Biochemist: The target is the protein-export chaperone SecB from Xenorhabdus: MLLHLKSAQKKLQIVNVLIRDGYFSVNPEIKVTFMDKILSENKTKPQSYEAVTLAHELSTDDDENHAYVFDFDVSVRVVKIKESKDEDIDEKDVIYMINAQFEAFYTSKEKLTEEEIKAFSKNNVTYHAWPYWREFVQSACSRMGTQPLQIPMFKLK

The starting binder is a nanobody: EVQLVESGGGVVQPGGSLRLSCAASGFTVESYLMSWVRQAPGKGPEWVSSIAGFPGRTLYADSVKGRFTISRDNSKNTLYLQMNSLRPEDTALYYCARDILLITNGKIKVLSDHSSQGTLVTVSS

In silico complex, binder last:
């Protein structure tokens, strides 16, 4: 695992991180202008999801140039905490959510093995794309006119 | 420790239905891309379906679209595959995997870090 990761890190050069899809939405029973009031009147918590889901190995005409795109899916939702401490969160408990898919584009002089792709996708793609996710969340909160949702820095283990 | 344990395989007639389950421990299924993979006798693994994130996005191989439905129950930390309108060519060992998908020249391969042992589905008259 570590040997494959170090090999992938030597091969891959990041070119860009671009957003493929992004949206945010507010619970349909809530008027957006009252969002901060609702947040202040309820105990809430964020729930997050992040994963590299797809690696695209792109065809090139040149045996010495290889291209890889990793799809990075991210979501956060802010949910009401129930008094009964029921662990199940109903969709009705969601106040708002923010979702995005990013594409992290890399090039390499050498073809990567499957083990190298797998190793790199565990944390490194997320690490490179995370600032773009943090920016998107900040922008979404500003547009909804709600208090900022702080997305902590992604730390490599 | 990460474990995936599947169940629900068996023998069924063409046109029949089966529901496969994959119970996960040591991680939350909602936090990963989860896939079903099948391997027919004498053939290599074939990606069947995947589900990821919330709201859960689903993906299906063309060969199973409209007949199979992937789902999960996050409260039970369990992945499901509902298989309807089964055909003899669906006969295979089915297993679940936690992973990413690799796409090369339109062909999809699952690069798993953890997979289950598999449950046999036999579709025969």

Where do they meet?

Structural biologist: With each chain numbered sequentially, rather than by an antibody scheme, binder Leu101 and Ile103 form backbone hydrogen bonds along a target strand at Thr53, Ala55 and Glu57. Binder Leu102 and Leu111 lean against a target helix, while binder Phe54 lies by target Tyr49 and Arg77. All structures and binding effects here are computed and would need experimental confirmation.

Biochemist: What does p.Ala52Val + p.Arg57Gln do to complex formation?

Structural biologist: Complex formation is predicted to be disfavoured. Binder Val52 fits more closely against target Tyr49 and Thr53, but Gln57 gives up arginine's salt bridge to target Asp73. The added packing may not repay that loss.

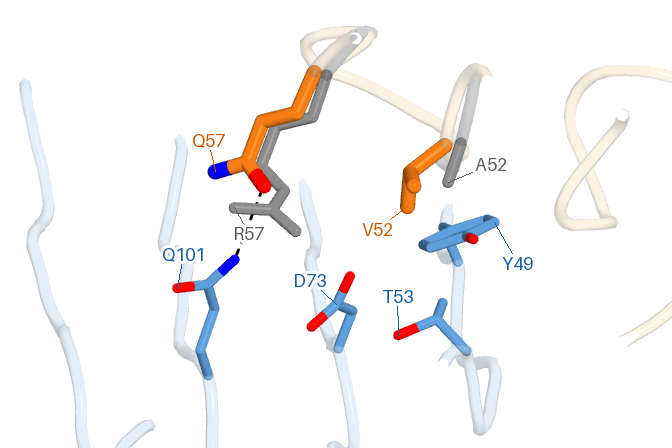
Mutations p.Ala52Val + p.Arg57Gln near target Tyr49, Thr53 and Asp73, with old side chains gray, new ones orange and target residues blue. Only one of the repeated predictions is pictured each time, with dashes for its possible hydrogen bonds; some don't hold up in repeat predictions, and the text doesn't count them.

Biochemist: Does p.Ile100Phe + p.Ile103Glu weaken the interaction?

Structural biologist: No, the modelled interaction is essentially unaffected, so the parent sequence stays. Binder Phe100 reaches beyond target Thr53 to Ile117 and Ser121 on the helix. Binder Glu103 keeps the backbone pairing and trades packing against target Leu54 for a hydrogen bond to His56. The broader contact brings no evident gain.

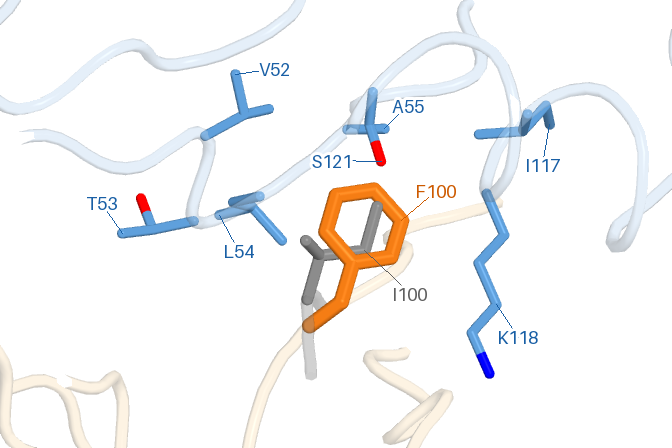
Mutation p.Ile100Phe with target Thr53, Ala55, Ile117 and Ser121.

Biochemist: Is p.Arg57Leu + p.Leu101Ile an upgrade over the parent sequence?

Structural biologist: No, it's a large predicted downgrade, and the binder cannot be placed reliably. Leucine cannot preserve the salt bridge to target Asp73, and isoleucine, branching close to the backbone, might disturb pairing with target Thr53 and Ala55. Either mutation could be responsible.

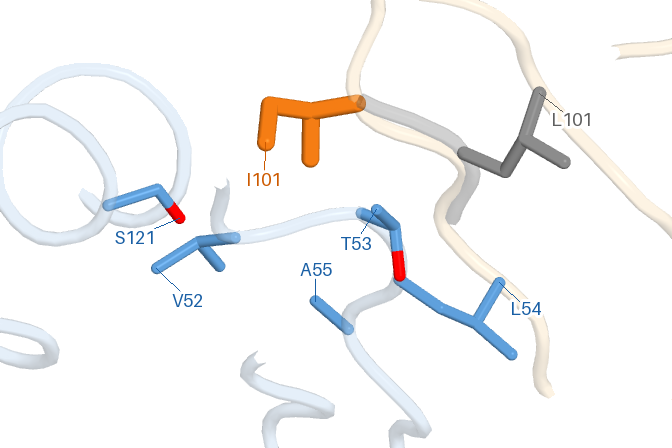
Mutation p.Leu101Ile beside target Thr53, Leu54 and Ala55.

Biochemist: How does p.Phe54Tyr + p.Arg57Lys affect recognition of the target?

Structural biologist: Predicted recognition looks essentially the same, and neither mutation is kept. Binder Tyr54 hydrogen-bonds to target Arg77 but packs less widely than phenylalanine. Binder Lys57, although still positive, loses the bridge to target Asp73. Gains and losses may cancel.

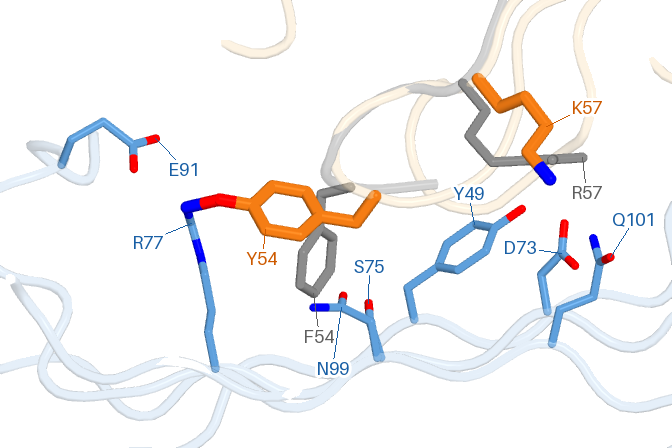
Mutations p.Phe54Tyr + p.Arg57Lys near target Asp73, Arg77 and Gln101.

Biochemist: Can I order p.Ile103Lys + p.Ser112Tyr without worrying about losing binding?

Structural biologist: Binding is expected to improve, and this variant becomes the parent sequence. Binder Lys103 drops the packing against target Leu54 but still pairs with Ala55 and Glu57, and binder Tyr112 retains the backbone bond to target Lys118. Elsewhere, binder Phe54, Arg57 and Leu102 gain contacts with target Val76, Thr53 and Glu114, respectively, so the benefit may be indirect.

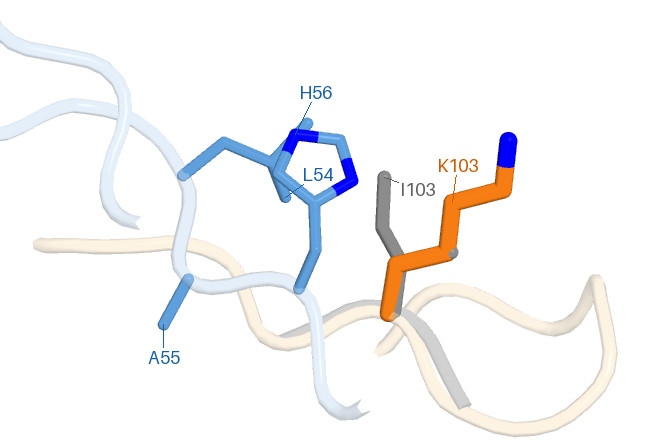
Mutation p.Ile103Lys beside target Leu54, Ala55 and His56.

Biochemist: What is the prediction for complex formation with p.Phe54Asp + p.Pro55Leu?

Structural biologist: It is predicted to be disfavoured. Binder Asp54 contacts target Tyr49 and Ser75 but loses the ring's wider packing, including against Val76 and Arg77. Binder Leu55 only grazes target Asn99, where proline rested. This patch may prefer a nonpolar surface to a short, charged side chain.

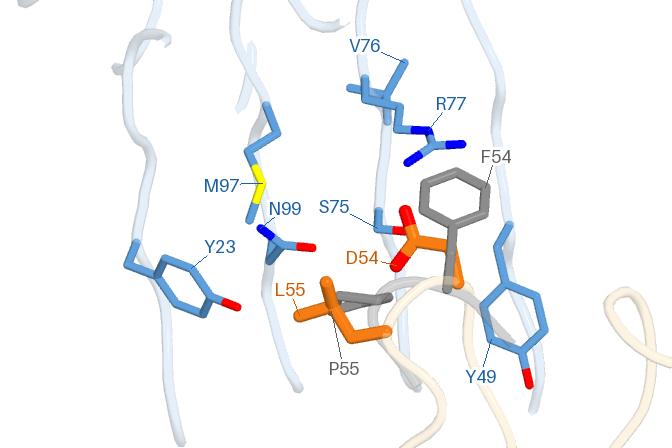
Mutations p.Phe54Asp + p.Pro55Leu among target Tyr49, Ser75, Arg77 and Asn99.

Biochemist: Does p.Phe54Leu + p.Ile100Met weaken the interaction?

Structural biologist: No, the computed interaction tightens, and both mutations join the parent sequence. Binder Leu54 covers less surface but keeps the packing against target Tyr49 and the backbone bond to Ser75. Binder Met100 settles against target Ala55 and Ser121, which isoleucine only brushed. Its flexible chain may suit the space between strand and helix, though the two effects cannot be separated.

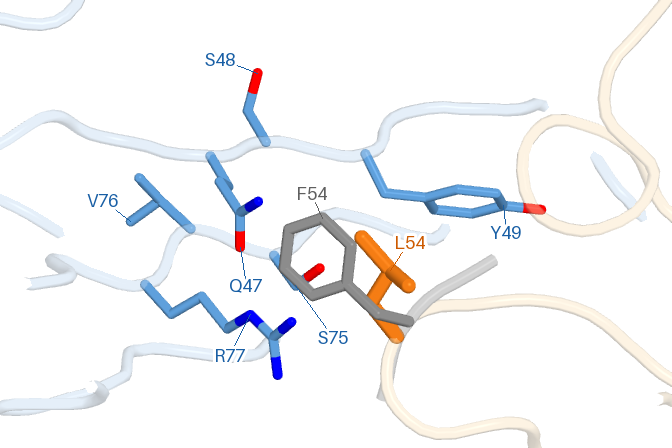
Mutation p.Phe54Leu with target Tyr49, Ser75 and Arg77.

Biochemist: Is p.Met100Asn + p.Leu101Tyr + p.Thr104Lys an upgrade?

Structural biologist: No, it's a steep predicted downgrade, with no dependable arrangement of the complex. The replaced residues all contacted the target strand between Thr53 and Glu57. Changing their polarity, bulk and charge together may disrupt that pairing.

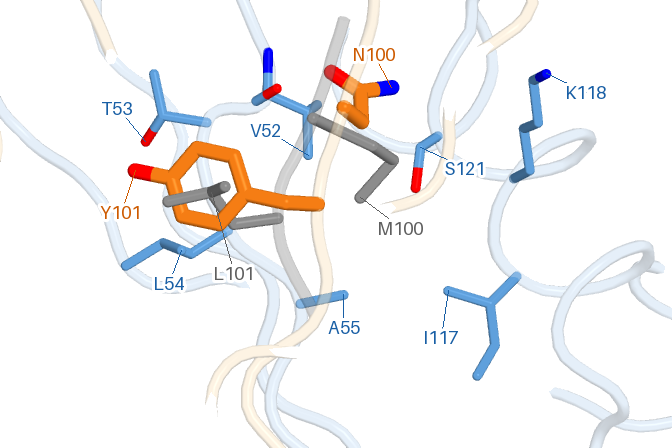
Mutations p.Met100Asn + p.Leu101Tyr near target Thr53, Leu54, Ala55 and Ser121.

Biochemist: Help me understand recognition with p.Leu33Tyr + p.Leu101Met.

Structural biologist: Predicted recognition suffers badly. Binder Leu33 and Leu101 rested on target Thr53 and Leu54, respectively. A bulkier ring and a longer chain might fit poorly there, but the binder's placement is too uncertain to describe new contacts.

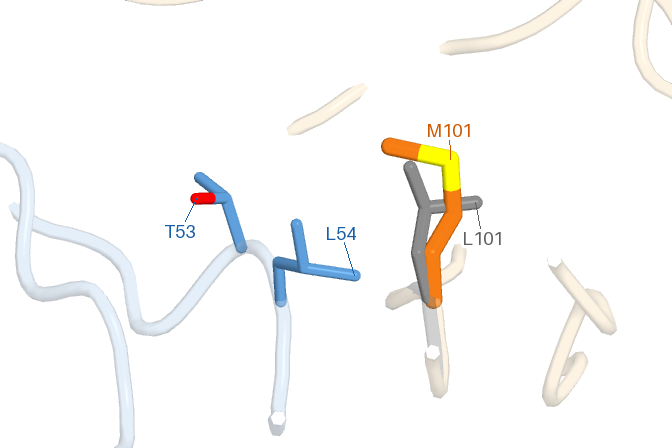
Mutation p.Leu101Met beside target Thr53 and Leu54.

Biochemist: Can I order p.Leu101Ile + p.Leu102Val and expect to keep binding?

Structural biologist: No, predicted binding drops sharply, again without a trustworthy bound structure. Binder Leu101 paired with the target strand, while Leu102 spanned target Ala55, Glu114 and Ile117. Both replacements are hydrophobic, which suggests that shape and reach matter here.

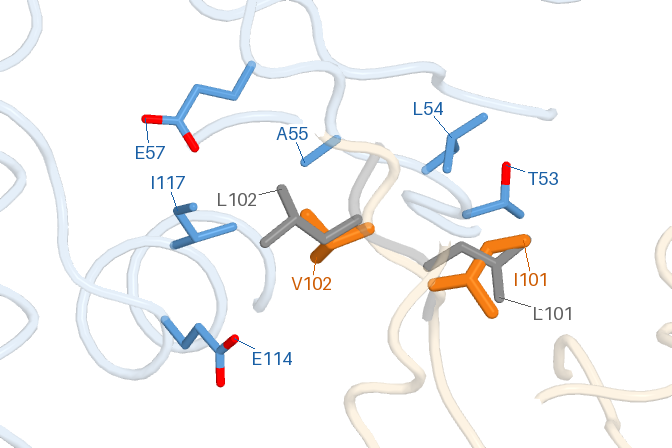
Mutations p.Leu101Ile + p.Leu102Val with target Leu54, Ala55, Glu114 and Ile117.

Biochemist: Predict the outcome of p.Tyr32Trp + p.Leu111Phe on complex formation.

Structural biologist: Complex formation is predicted to be disfavoured. Binder Trp32 only skims target Tyr49, and binder Phe111 rests against target Glu114, as their predecessors did. Binder Leu54 gains packing but loses its backbone bond to target Ser75. These contacts don't clearly explain the decline.

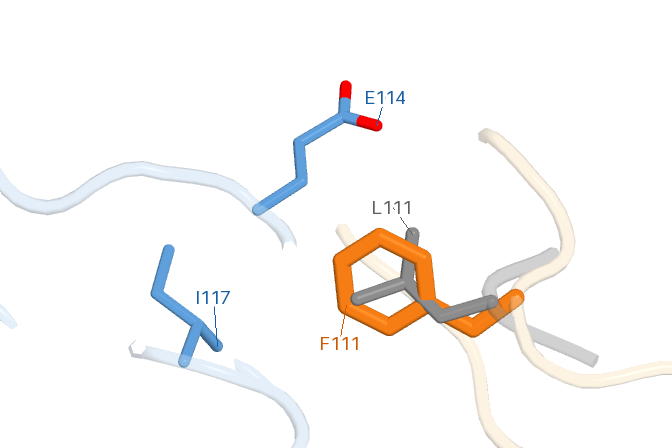
Mutation p.Leu111Phe near target Glu114 and Ile117.

Biochemist: Does p.Met100Arg + p.Lys109Thr weaken the interaction?

Structural biologist: Yes, the modelled interaction weakens greatly. Binder Arg100 hydrogen-bonds to the backbone of target Ser121 but leaves Ala55, and binder Thr109 loses lysine's salt bridge to target Glu114. Placing a charge in a partly nonpolar space and removing a charge pair could both be costly.

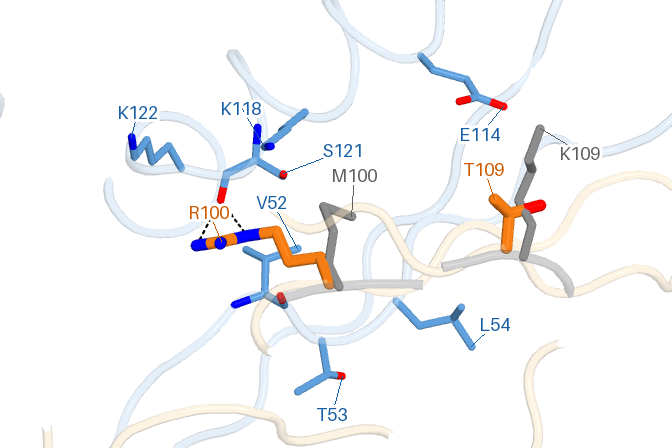
Mutations p.Met100Arg + p.Lys109Thr with target Val52, Glu114 and Ser121.

Biochemist: Is p.Ala52Gln + p.Thr104Asn an upgrade over the parent sequence?

Structural biologist: No, it's a major predicted downgrade. Binder Gln52, like alanine, makes only glancing contact, and Asn104 preserves threonine's hydrogen bond and packing with target Glu57. The contacts leave so large a drop unexplained.

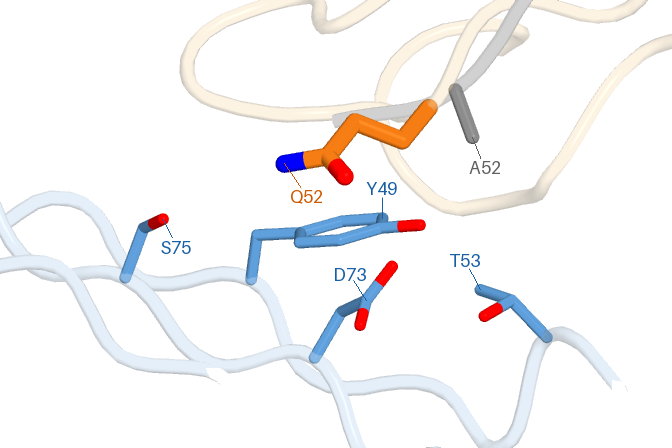
Mutation p.Ala52Gln near target Tyr49, Thr53 and Asp73.

Biochemist: I wonder how p.Tyr32Phe + p.Asp113Glu affects recognition.

Structural biologist: Recognition is predicted to suffer. Binder Phe32 stays at the fringe of target Tyr49, while the longer binder Glu113 gains packing against target Lys118 and a salt bridge to Lys122. That looks helpful, so the cause of the loss is unclear.

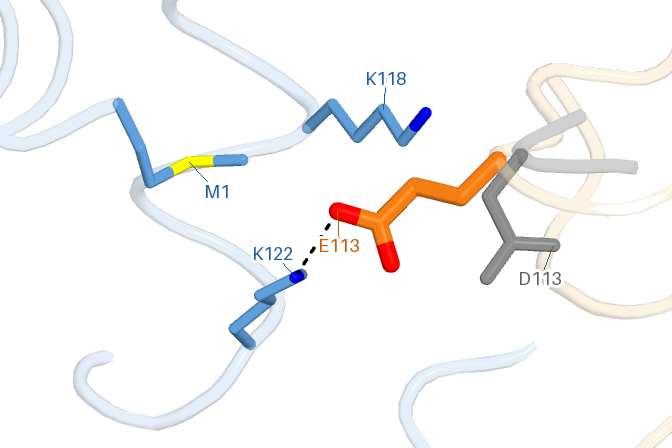
Mutation p.Asp113Glu beside target Lys118 and Lys122.

Biochemist: Can I order p.Ser31Asn + p.Leu102Phe without sacrificing binding?

Structural biologist: Yes, binding is expected to improve, and both mutations are carried forward. Binder Phe102 keeps leucine's contacts with target Ala55, Glu114 and Ile117 and adds Glu57. Binder Asn31 remains peripheral, and Asn105 loses its hydrogen bond to target Ser59. The ring plausibly fills the gap between strand and helix better, although no variant tests it alone.

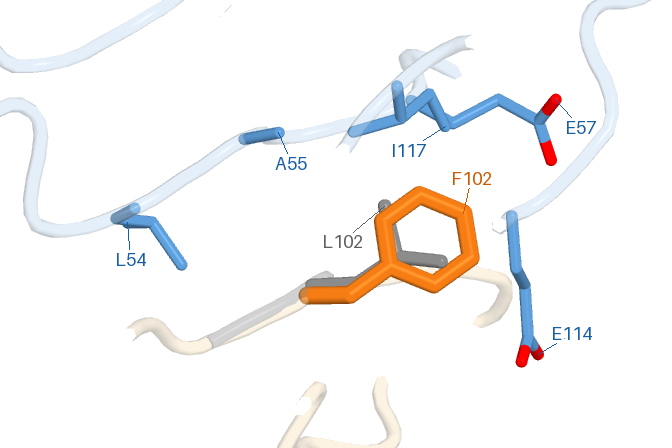
Mutation p.Leu102Phe among target Ala55, Glu57, Glu114 and Ile117.

Biochemist: What happens to complex formation with p.Leu33Ser + p.Ala52Met + p.Gly53Val?

Structural biologist: It is predicted to be strongly disfavoured. Binder Ser33 still touches target Thr53, and binder Met52 and Val53 make closer contact with target Thr53 and Tyr49, respectively. However, binder Leu54 loses target Tyr49, and binder Lys103 loses target His56. Enlarging two small residues may push the binder out of position.

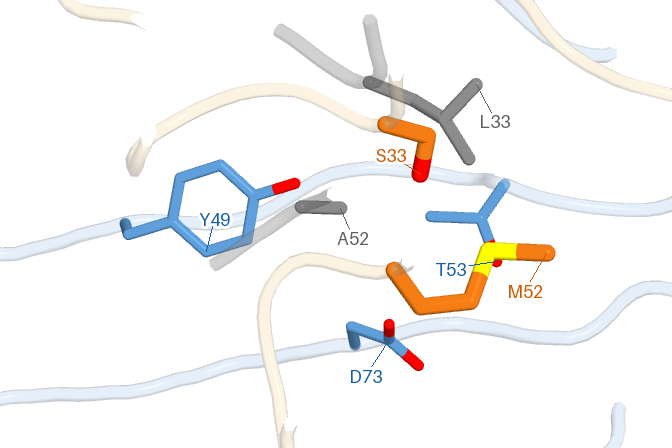
Mutations p.Leu33Ser + p.Ala52Met near target Tyr49, Thr53 and Asp73.

Biochemist: Does p.Met100Asn + p.Thr104Lys weaken the interaction?

Structural biologist: Yes, severely, by prediction. Binder Asn100 exchanges methionine's packing for a hydrogen bond to target Ser121. Binder Lys104 replaces threonine's hydrogen bond with a salt bridge to target Glu57, but also approaches target Lys111. Lost packing and charge repulsion may outweigh the new bonds.

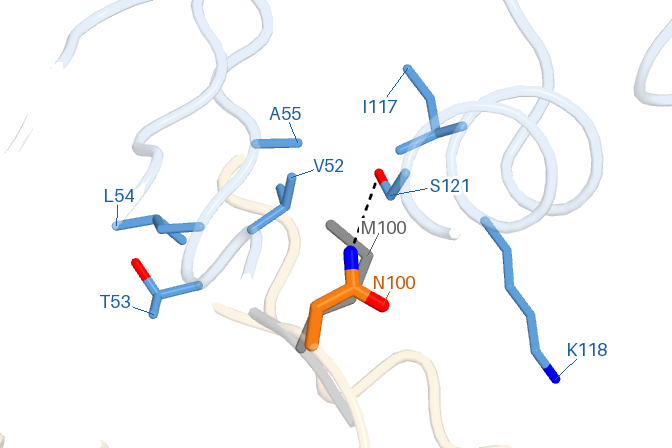
Mutation p.Met100Asn with target Thr53, Ala55 and Ser121.

Biochemist: Is p.Glu30Ile + p.Pro55Glu + p.Tyr112Pro an upgrade?

Structural biologist: Yes, it's a predicted upgrade, and all three are kept. Binder Glu55 lies against target Met97, despite the like charge of nearby Glu91, whereas proline had no steady contact. Binder Ile30 stays marginal, and Pro112 preserves the backbone bond to target Lys118. Binder Leu54 gains packing against target Ser48, Ser75 and Arg77, so better seating of its loop may contribute.

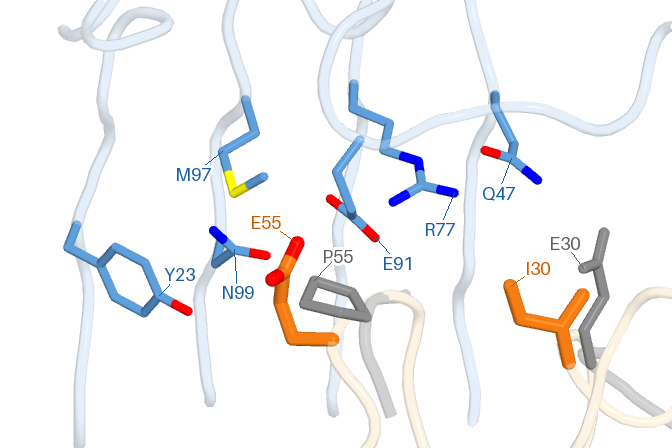
Mutations p.Glu30Ile + p.Pro55Glu near target Gln47, Arg77, Glu91 and Met97.

Biochemist: Which design is best overall?

Structural biologist: That last variant, which has a confidently modelled interface and is predicted to bind far better than the start. Relative to the starting sequence, it carries p.Glu30Ile + p.Ser31Asn + p.Phe54Leu + p.Pro55Glu + p.Ile100Met + p.Leu102Phe + p.Ile103Lys + p.Ser112Pro.

Its sequence is: EVQLVESGGGVVQPGGSLRLSCAASGFTVINYLMSWVRQAPGKGPEWVSSIAGLEGRTLYADSVKGRFTISRDNSKNTLYLQMNSLRPEDTALYYCARDMLFKTNGKIKVLPDHSSQGTLVTVSS

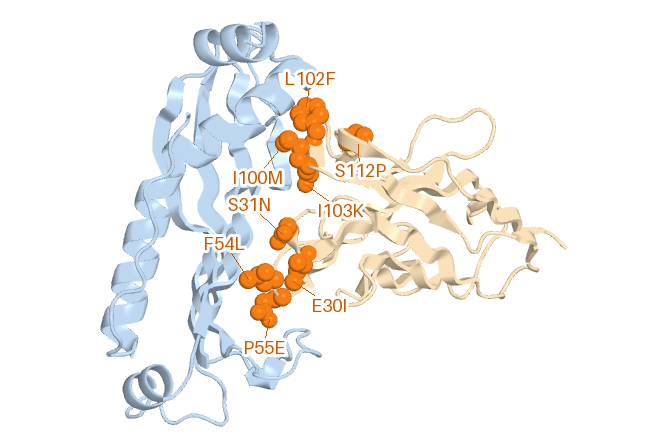
The final complex, with the target pale blue, the binder pale orange and side chains that differ from the start as orange spheres.

Biochemist: So what does this target want from a binder?

Structural biologist: The predictions favour backbone pairing from binder positions 101 and 103 to the target strand, with hydrophobic Met100 and Phe102 reaching between strand and helix. Binder Leu33 and Leu54 supply nonpolar packing at target Thr53 and Tyr49. Around these, the best design keeps binder Arg57, Thr104 and Lys109 bonded to target Asp73, Glu57 and Glu114, respectively. Binder positions 103 and 112 bond through their backbones and accept quite different side chains.

The predictions argue against replacing binder Leu101, since every variant doing so lost a reliable placement. They also discourage enlarging binder Ala52, putting a polar or charged residue at position 100, or trading packing for an extra polar bond. Because the mutations always came in combinations, each of these preferences remains an inference.